The target is the small FeS subunit of nicotinate dehydrogenase.

Target sequence: MAAFHLEMKVNGEQVAVDIDPGLRLLDVLRDVLHLTGTKEGCGEGECGACSVILDGELVDSCLVLAPQAQGKEVVTIEGIAAEGKLHPLQEAFIEAGAVQCGFCTPGMILAAKVLLDHNPNPNRQEIARAISGNLCRCTGYAKIIKAVEIAASKLKIEVGAANV

Starting binder: GEDEAEAERVLRRAERTLDIQLAALRALEASDDDDFYTRQRRRRIEAGRRITEATAEAMLDFIRENIGADSPEVYRRLARRLEEIYRRNQ

Modelled complex:
Amino acid sequence: MAAFHLEMKVNGEQVAVDIDPGLRLLDVLRDVLHLTGTKEGCGEGECGACSVILDGELVDSCLVLAPQAQGKEVVTIEGIAAEGKLHPLQEAFIEAGAVQCGFCTPGMILAAKVLLDHNPNPNRQEIARAISGNLCRCTGYAKIIKAVEIAASKLKIEVGAANV
Amino acid sequence: GEDEAEAERVLRRAERTLDIQLAALRALEASDDDDFYTRQRRRRIEAGRRITEATAEAMLDFIRENIGADSPEVYRRLARRLEEIYRRNQ
Repeated sequence: MAAFHLEMKVNGEQVAVDIDPGLRLLDVLRDVLHLTGTKEGCGEGECGACSVILDGELVDSCLVLAPQAQGKEVVTIEGIAAEGKLHPLQEAFIEAGAVQCGFCTPGMILAAKVLLDHNPNPNRQEIARAISGNLCRCTGYAKIIKAVEIAASKLKIEVGAANV
Repeated sequence: GEDEAEAERVLRRAERTLDIQLAALRALEASDDDDFYTRQRRRRIEAGRRITEATAEAMLDFIRENIGADSPEVYRRLARRLEEIYRRNQ
């Protein structure tokens, strides 16, 4: 069978796979690359559970055809932690009690990461705005907003320590 | 045969995905809401909306290779359908 040769960078690693050109990016991540931290909720762009970062933009991977990722860089929740250490966002979510069932957590963390990459000192309205595309039925949004505030503090301390 | 059905399945999956994107964007445009949630959701859908030339080429190559040289009428029909999908998603 004919296949599309997809080349992209995933979590810092170059990936080359031959895939059905009709697959979604979500399908490649979960079923071909076995990166199951990216979840499928609605499949229609409503809930944000499938959020990933594509060339620095937060996207719904269930709405991206796999060939549309050709030559681009994808970051999933698996790519946030390094060498067995949690990212400050992951630590902050735990500290704030912003994790209940965990289904919405990968998408929420990635939405917050994109926010903090562009605005390292957000106010509450800016945080609420950044996560509004992600639905969570288990965890209260107030706790998620608090988690992002904690993460912003953690990142500022890390930058300050490196400058000393 | 099976090859034609497989080519149709690939086209249907792509068309469904892109039609969902367009329907979601139309619903957001029809809403008078200009709130934070509506703007962010629109931006996220739009970031993945446009079908690329590489995607169209990959699907056309798949159709050609899976229906064979002895089905030129089926190939032309499916290729025209792909062109219509591509045009809708410009």

All structures and effects of sequence changes described here are computed predictions, not measurements.

The first mutant, carrying Y to Q at position 37 and E to L at position 65, is predicted to bind about as well as the starting design. In the binder's second helix, Y37 lies against target S132 and G133, whereas glutamine keeps only S132. In the third helix, L65 gains contact with target A2. The gain may offset the loss, and neither change is kept.

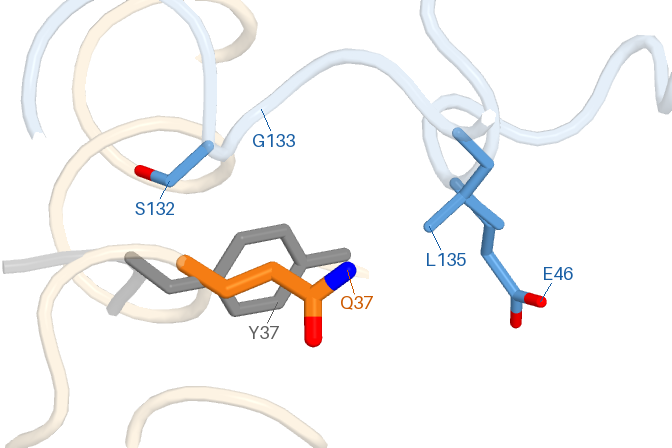
Y to Q at position 37 near target S132 and G133, with the old side chain gray, the new one orange and target residues blue. Each close-up shows one of several predicted models, with close polar atoms joined by dashes; the text counts only contacts that most of the models share.

With F to L at position 36 and I to L at position 51, the modelled interaction keeps about the same strength. Binder F36 rests on target R129, A130 and S132; the smaller leucine retains R129 and forms a backbone hydrogen bond with S132. At loop position 51, either side chain only grazes target Q68. Both changes are set aside.

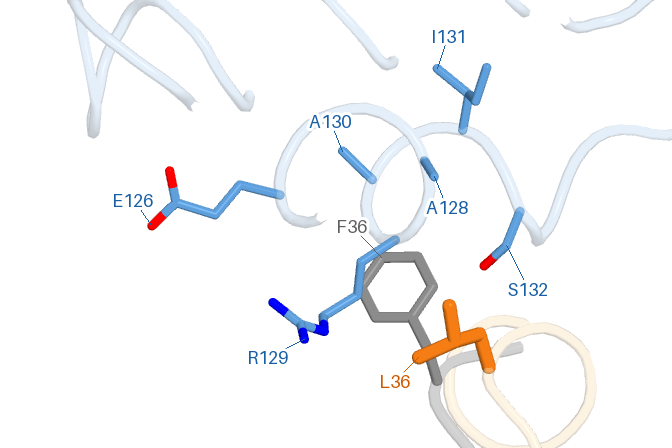
F to L at position 36, with target R129, A130 and S132.

Relative to the starting design, I to Y at position 51 and A to P at position 58 make the predicted interaction far weaker. Binder I51 lies near target Q68 and A58 touches target F4, but the mutant cannot be placed reliably. Proline may disrupt the third helix, although the bulky tyrosine could also be responsible.

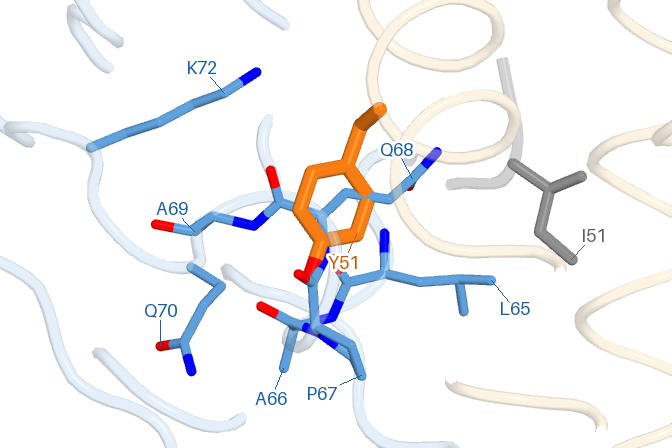
I to Y at position 51, overlaid on the earlier pose near target P67 and Q68.

F to Y at position 62 with N to L at position 66, compared with the starting design, gives stronger predicted binding. Both sit in the third helix. Y62 keeps the ring's contacts with target A2 and P21 and adds A3, while L66 settles against A2, which asparagine hardly reaches. Fuller coverage of this small nonpolar patch probably helps. Both changes are carried forward.

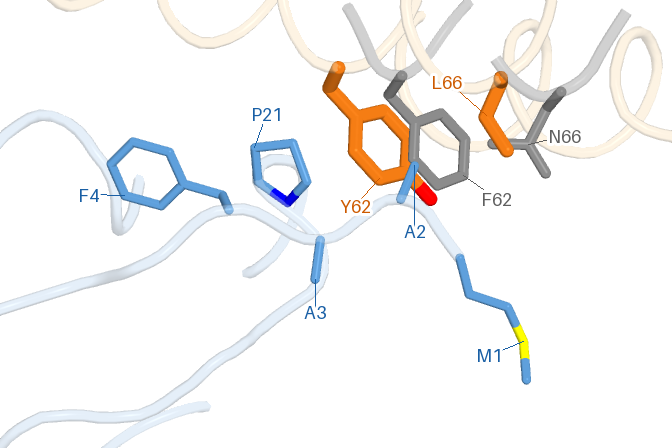
F to Y at position 62 and N to L at position 66, with target A2, A3 and P21.

The next changes are Y to W at position 37 and R to K at position 41, and the binder's predicted hold loosens. In the best design so far, Y37 hydrogen-bonds to the backbone of target E46 and touches L135; tryptophan exchanges both for contact with S132. Binder K41 pairs with the charge of E46 but lacks arginine's hydrogen bond to the target's G45 backbone. Either loss could matter, and the original residues stay.

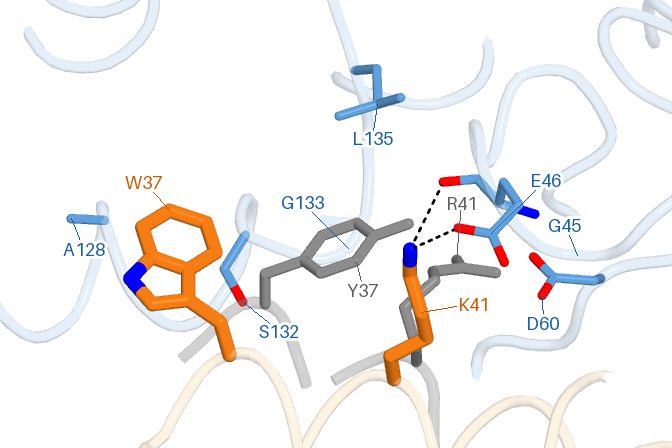
Y to W at position 37 and R to K at position 41, with target G45, E46, S132 and L135.

After E to Q at position 6 and M to Y at position 59, the modelled interface is plausibly more stable. In the first helix, E6 places a negative charge near target D20, and neutral glutamine replaces that likely repulsion with a hydrogen bond. Binder M59 touches only target P21, whereas tyrosine also reaches L65 and P67 and hydrogen-bonds to the P21 backbone. Both changes are adopted, their separate contributions unknown.

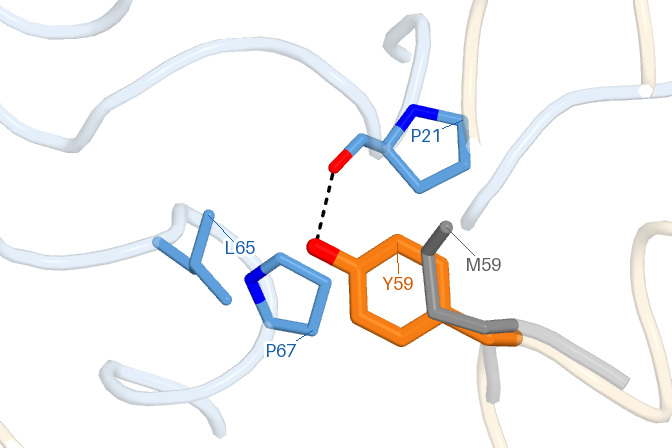
M to Y at position 59, with target P21, L65 and P67.

A binder carrying Y to M at position 59 and E to T at position 65 is predicted to underperform the best design so far. Restoring methionine gives up target L65, P67 and the hydrogen bond to P21, and binder Q6 loses its bond to target D20. Threonine touches target A2, as glutamate does in this design, so the missing ring is the likelier cause.

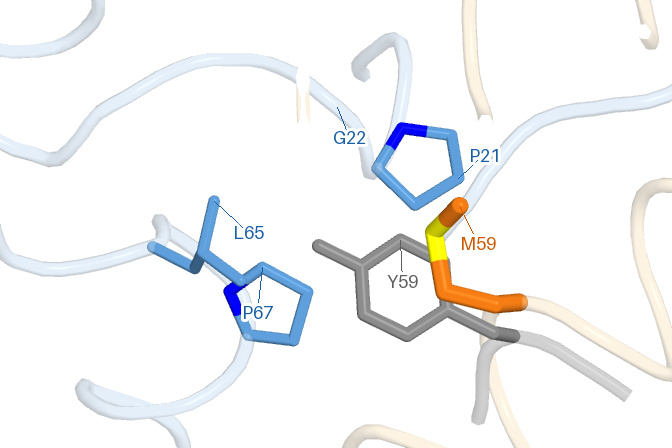
Y to M at position 59, with target P21, L65 and P67.

The interaction made by the mutant with A to V at position 14 and A to M at position 58 is expected to keep roughly the strength of the best design so far. Valine meets target L65 just as alanine does, and methionine extends from target F4 to P67. However, binder R49 and R50 lose backbone hydrogen bonds to target Q68. The extra bulk brings no apparent net benefit, and both alanines remain.

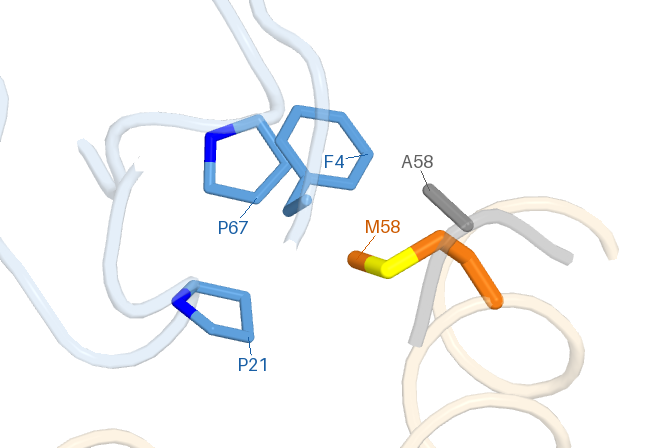
A to M at position 58, with target F4, P21 and P67.

Relative to the best design so far, R to T at position 41 and R to I at position 44 make the computed interaction much weaker. From the second helix, R41 forms a salt bridge with target D60 and hydrogen bonds to the G45 and G133 backbones. Binder R44 bonds to target S51, N134 and the A130 backbone. Threonine scarcely reaches G45, and isoleucine merely leans on V59 and D60. This acidic, polar surface appears to need long hydrogen-bond donors.

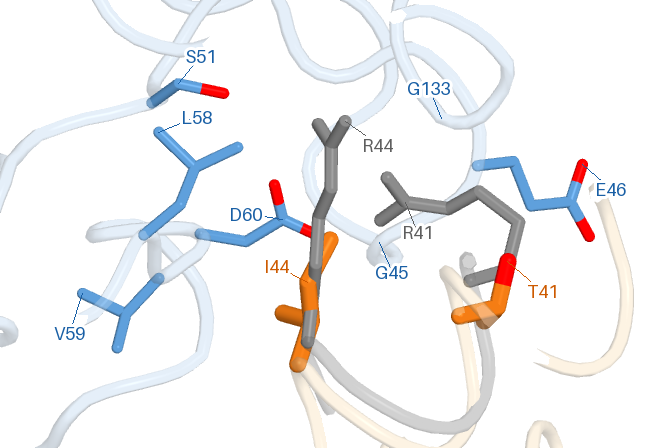
R to T at position 41 and R to I at position 44, with target G45, S51, D60 and G133.

Y to V at position 62 with E to F at position 65, set against the best design so far, gives far weaker predicted binding. Binder Y62 covers target A2, A3 and P21, and E65 touches A2. The mutant has no dependable pose to compare. Valine may be too short to replace the ring, or phenylalanine may crowd the site.

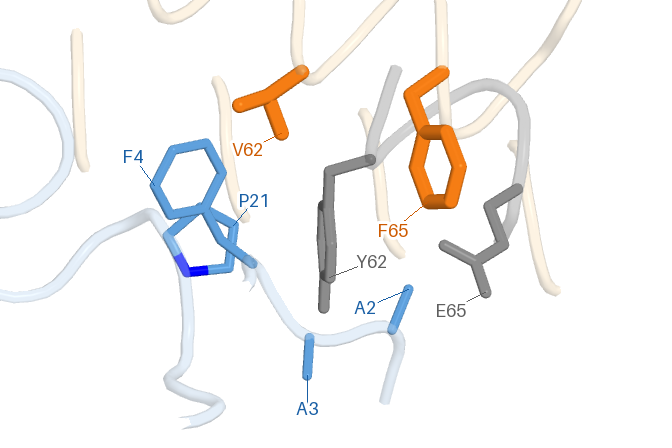
Y to V at position 62 and E to F at position 65, with target A2, A3 and P21.

The changes are now Q to A at position 6 and V to L at position 10, and the modelled hold becomes much looser. Alanine cannot hydrogen-bond to target D20, while leucine touches target P21 as valine does. Farther along the first helix, binder A14 and L18 lose target L65, and elsewhere binder R41 loses its salt bridge to target D60. The helix may have shifted, though neither change can be singled out.

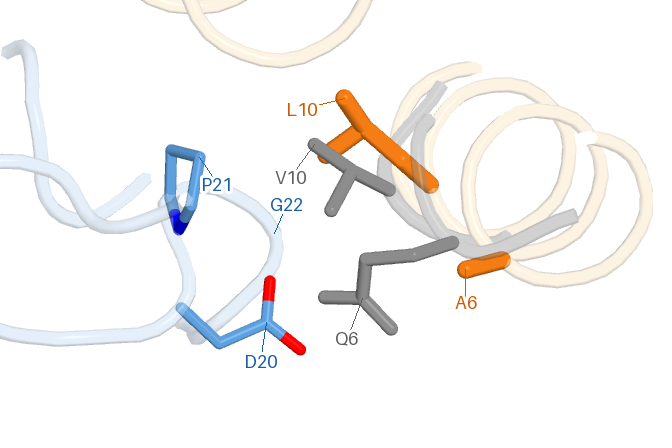
Q to A at position 6 and V to L at position 10, with target D20, P21 and G22.

After V to M at position 10 and Y to F at position 59, the predicted interface is plausibly as stable as before. Methionine spreads from target P21 onto D20 and G22, while binder Q6 loses its bond to D20. Phenylalanine forfeits the hydrogen bond to P21 but still covers target P21, L65 and P67. The ring may thus matter more than its hydroxyl, unless M10 compensates. Neither change is retained.

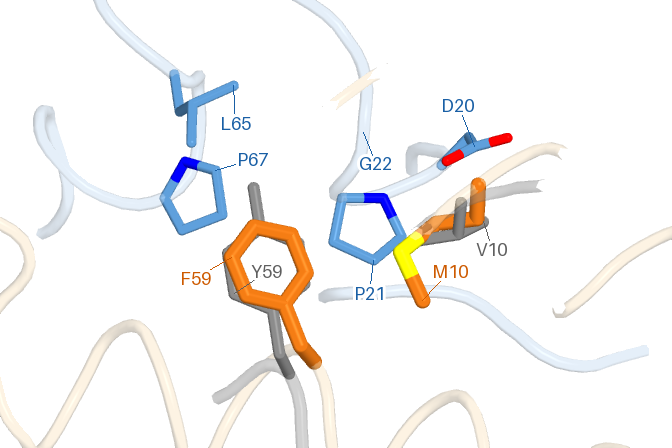
V to M at position 10 and Y to F at position 59, with target D20, P21, L65 and P67.

The binder carrying R to Q at position 43 and R to E at position 44 is predicted to fall far short of the best design so far, and it has no reliable pose. R43 makes no lasting target contact, so suspicion falls on position 44. Glutamate cannot donate arginine's hydrogen bonds and would bring negative charge near target D60.

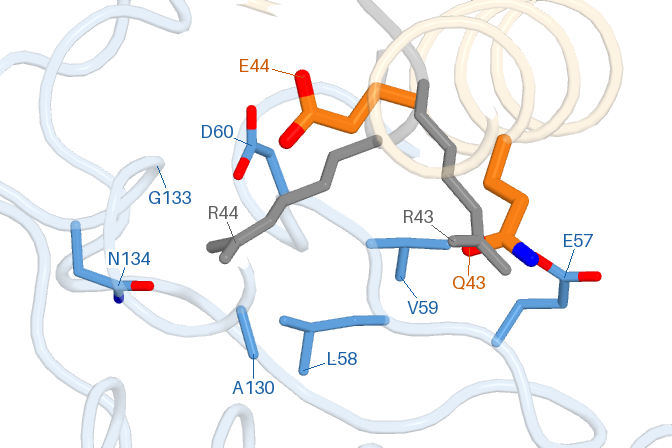
R to Q at position 43 and R to E at position 44, overlaid on the earlier pose near target D60, G133 and N134.

With T to I at position 17 and T to S at position 52, the modelled interaction gains strength over the best design so far. In the first helix, T17 rests on target L63 and L65. Isoleucine offers those leucines a wholly nonpolar surface and also reaches target R24. Loop position 52 has no persistent target contact with either residue, making I17 the likelier contributor, although binder T55 also gains contact with target Q68. Both changes are carried forward.

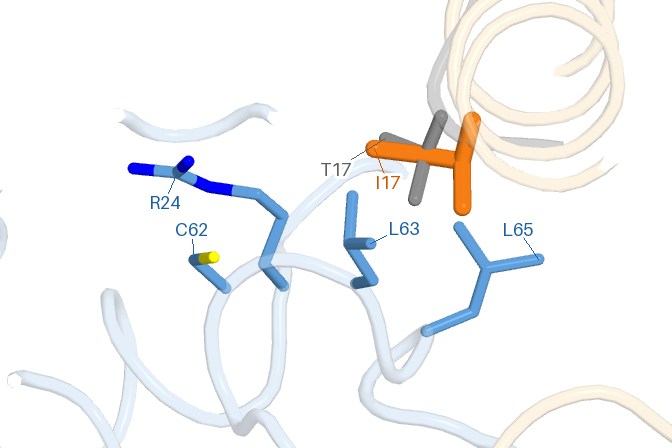
T to I at position 17, with target R24, L63 and L65.

Relative to the best design so far, F to W at position 36 and T to W at position 55 make the predicted interaction far weaker. Binder W36 keeps target R129 but loses Q125 and the backbone bond to S132. Binder W55 keeps target Q68 but loses P67. Hydrogen bonds from binder R41 and R49 also disappear, suggesting that one or both large rings disturb the fit.

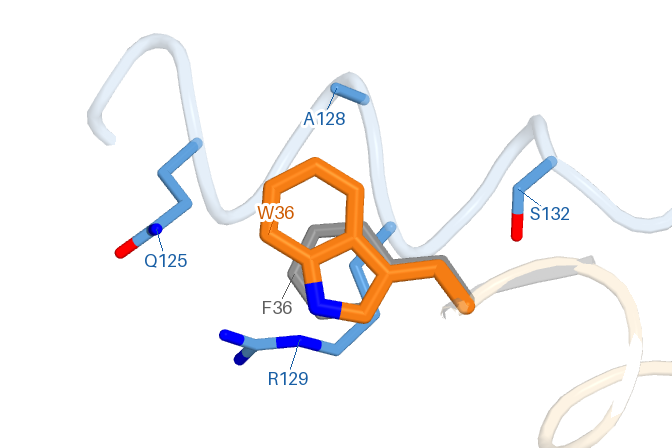
F to W at position 36, with target Q125, R129 and S132.

The best design overall carries Q6, I17, S52, Y59, Y62 and L66. It is predicted to bind far better than the starting design, with a confidently modelled interface.

Final binder: GEDEAQAERVLRRAERILDIQLAALRALEASDDDDFYTRQRRRRIEAGRRISEATAEAYLDYIRELIGADSPEVYRRLARRLEEIYRRNQ

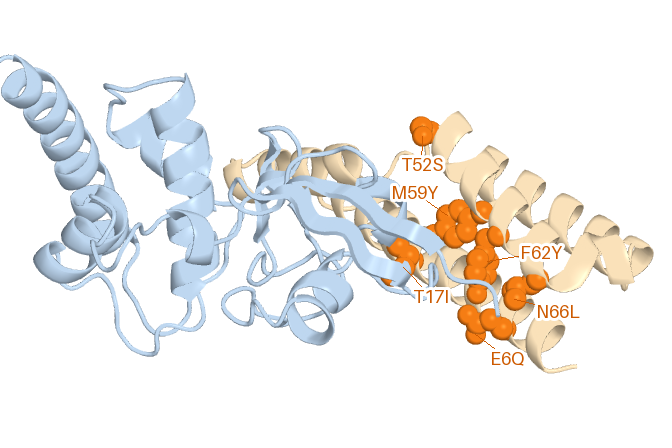
The final complex, with the target pale blue, the binder pale orange and side chains that differ from the start as orange spheres.

For this target, the predictions favor arginines at binder positions 41 and 44, facing the polar region around target G45, S51, D60 and N134, with tyrosine alongside at position 37. They favor a nonpolar side chain at position 17 against target L63 and L65, and aromatic rings at positions 59 and 62 around target P21. Near target D20, they favor a neutral hydrogen-bond donor at position 6, beside the binder's R13 salt bridge.

Since every change was tested in a pair, individual assignments remain inferences. With that caution, the predictions argue against negative charge at position 44, shortening the arginines at 41 and 44, proline at 58, losing the ring at 59 or 62, and tryptophan at 36, 37 or 55.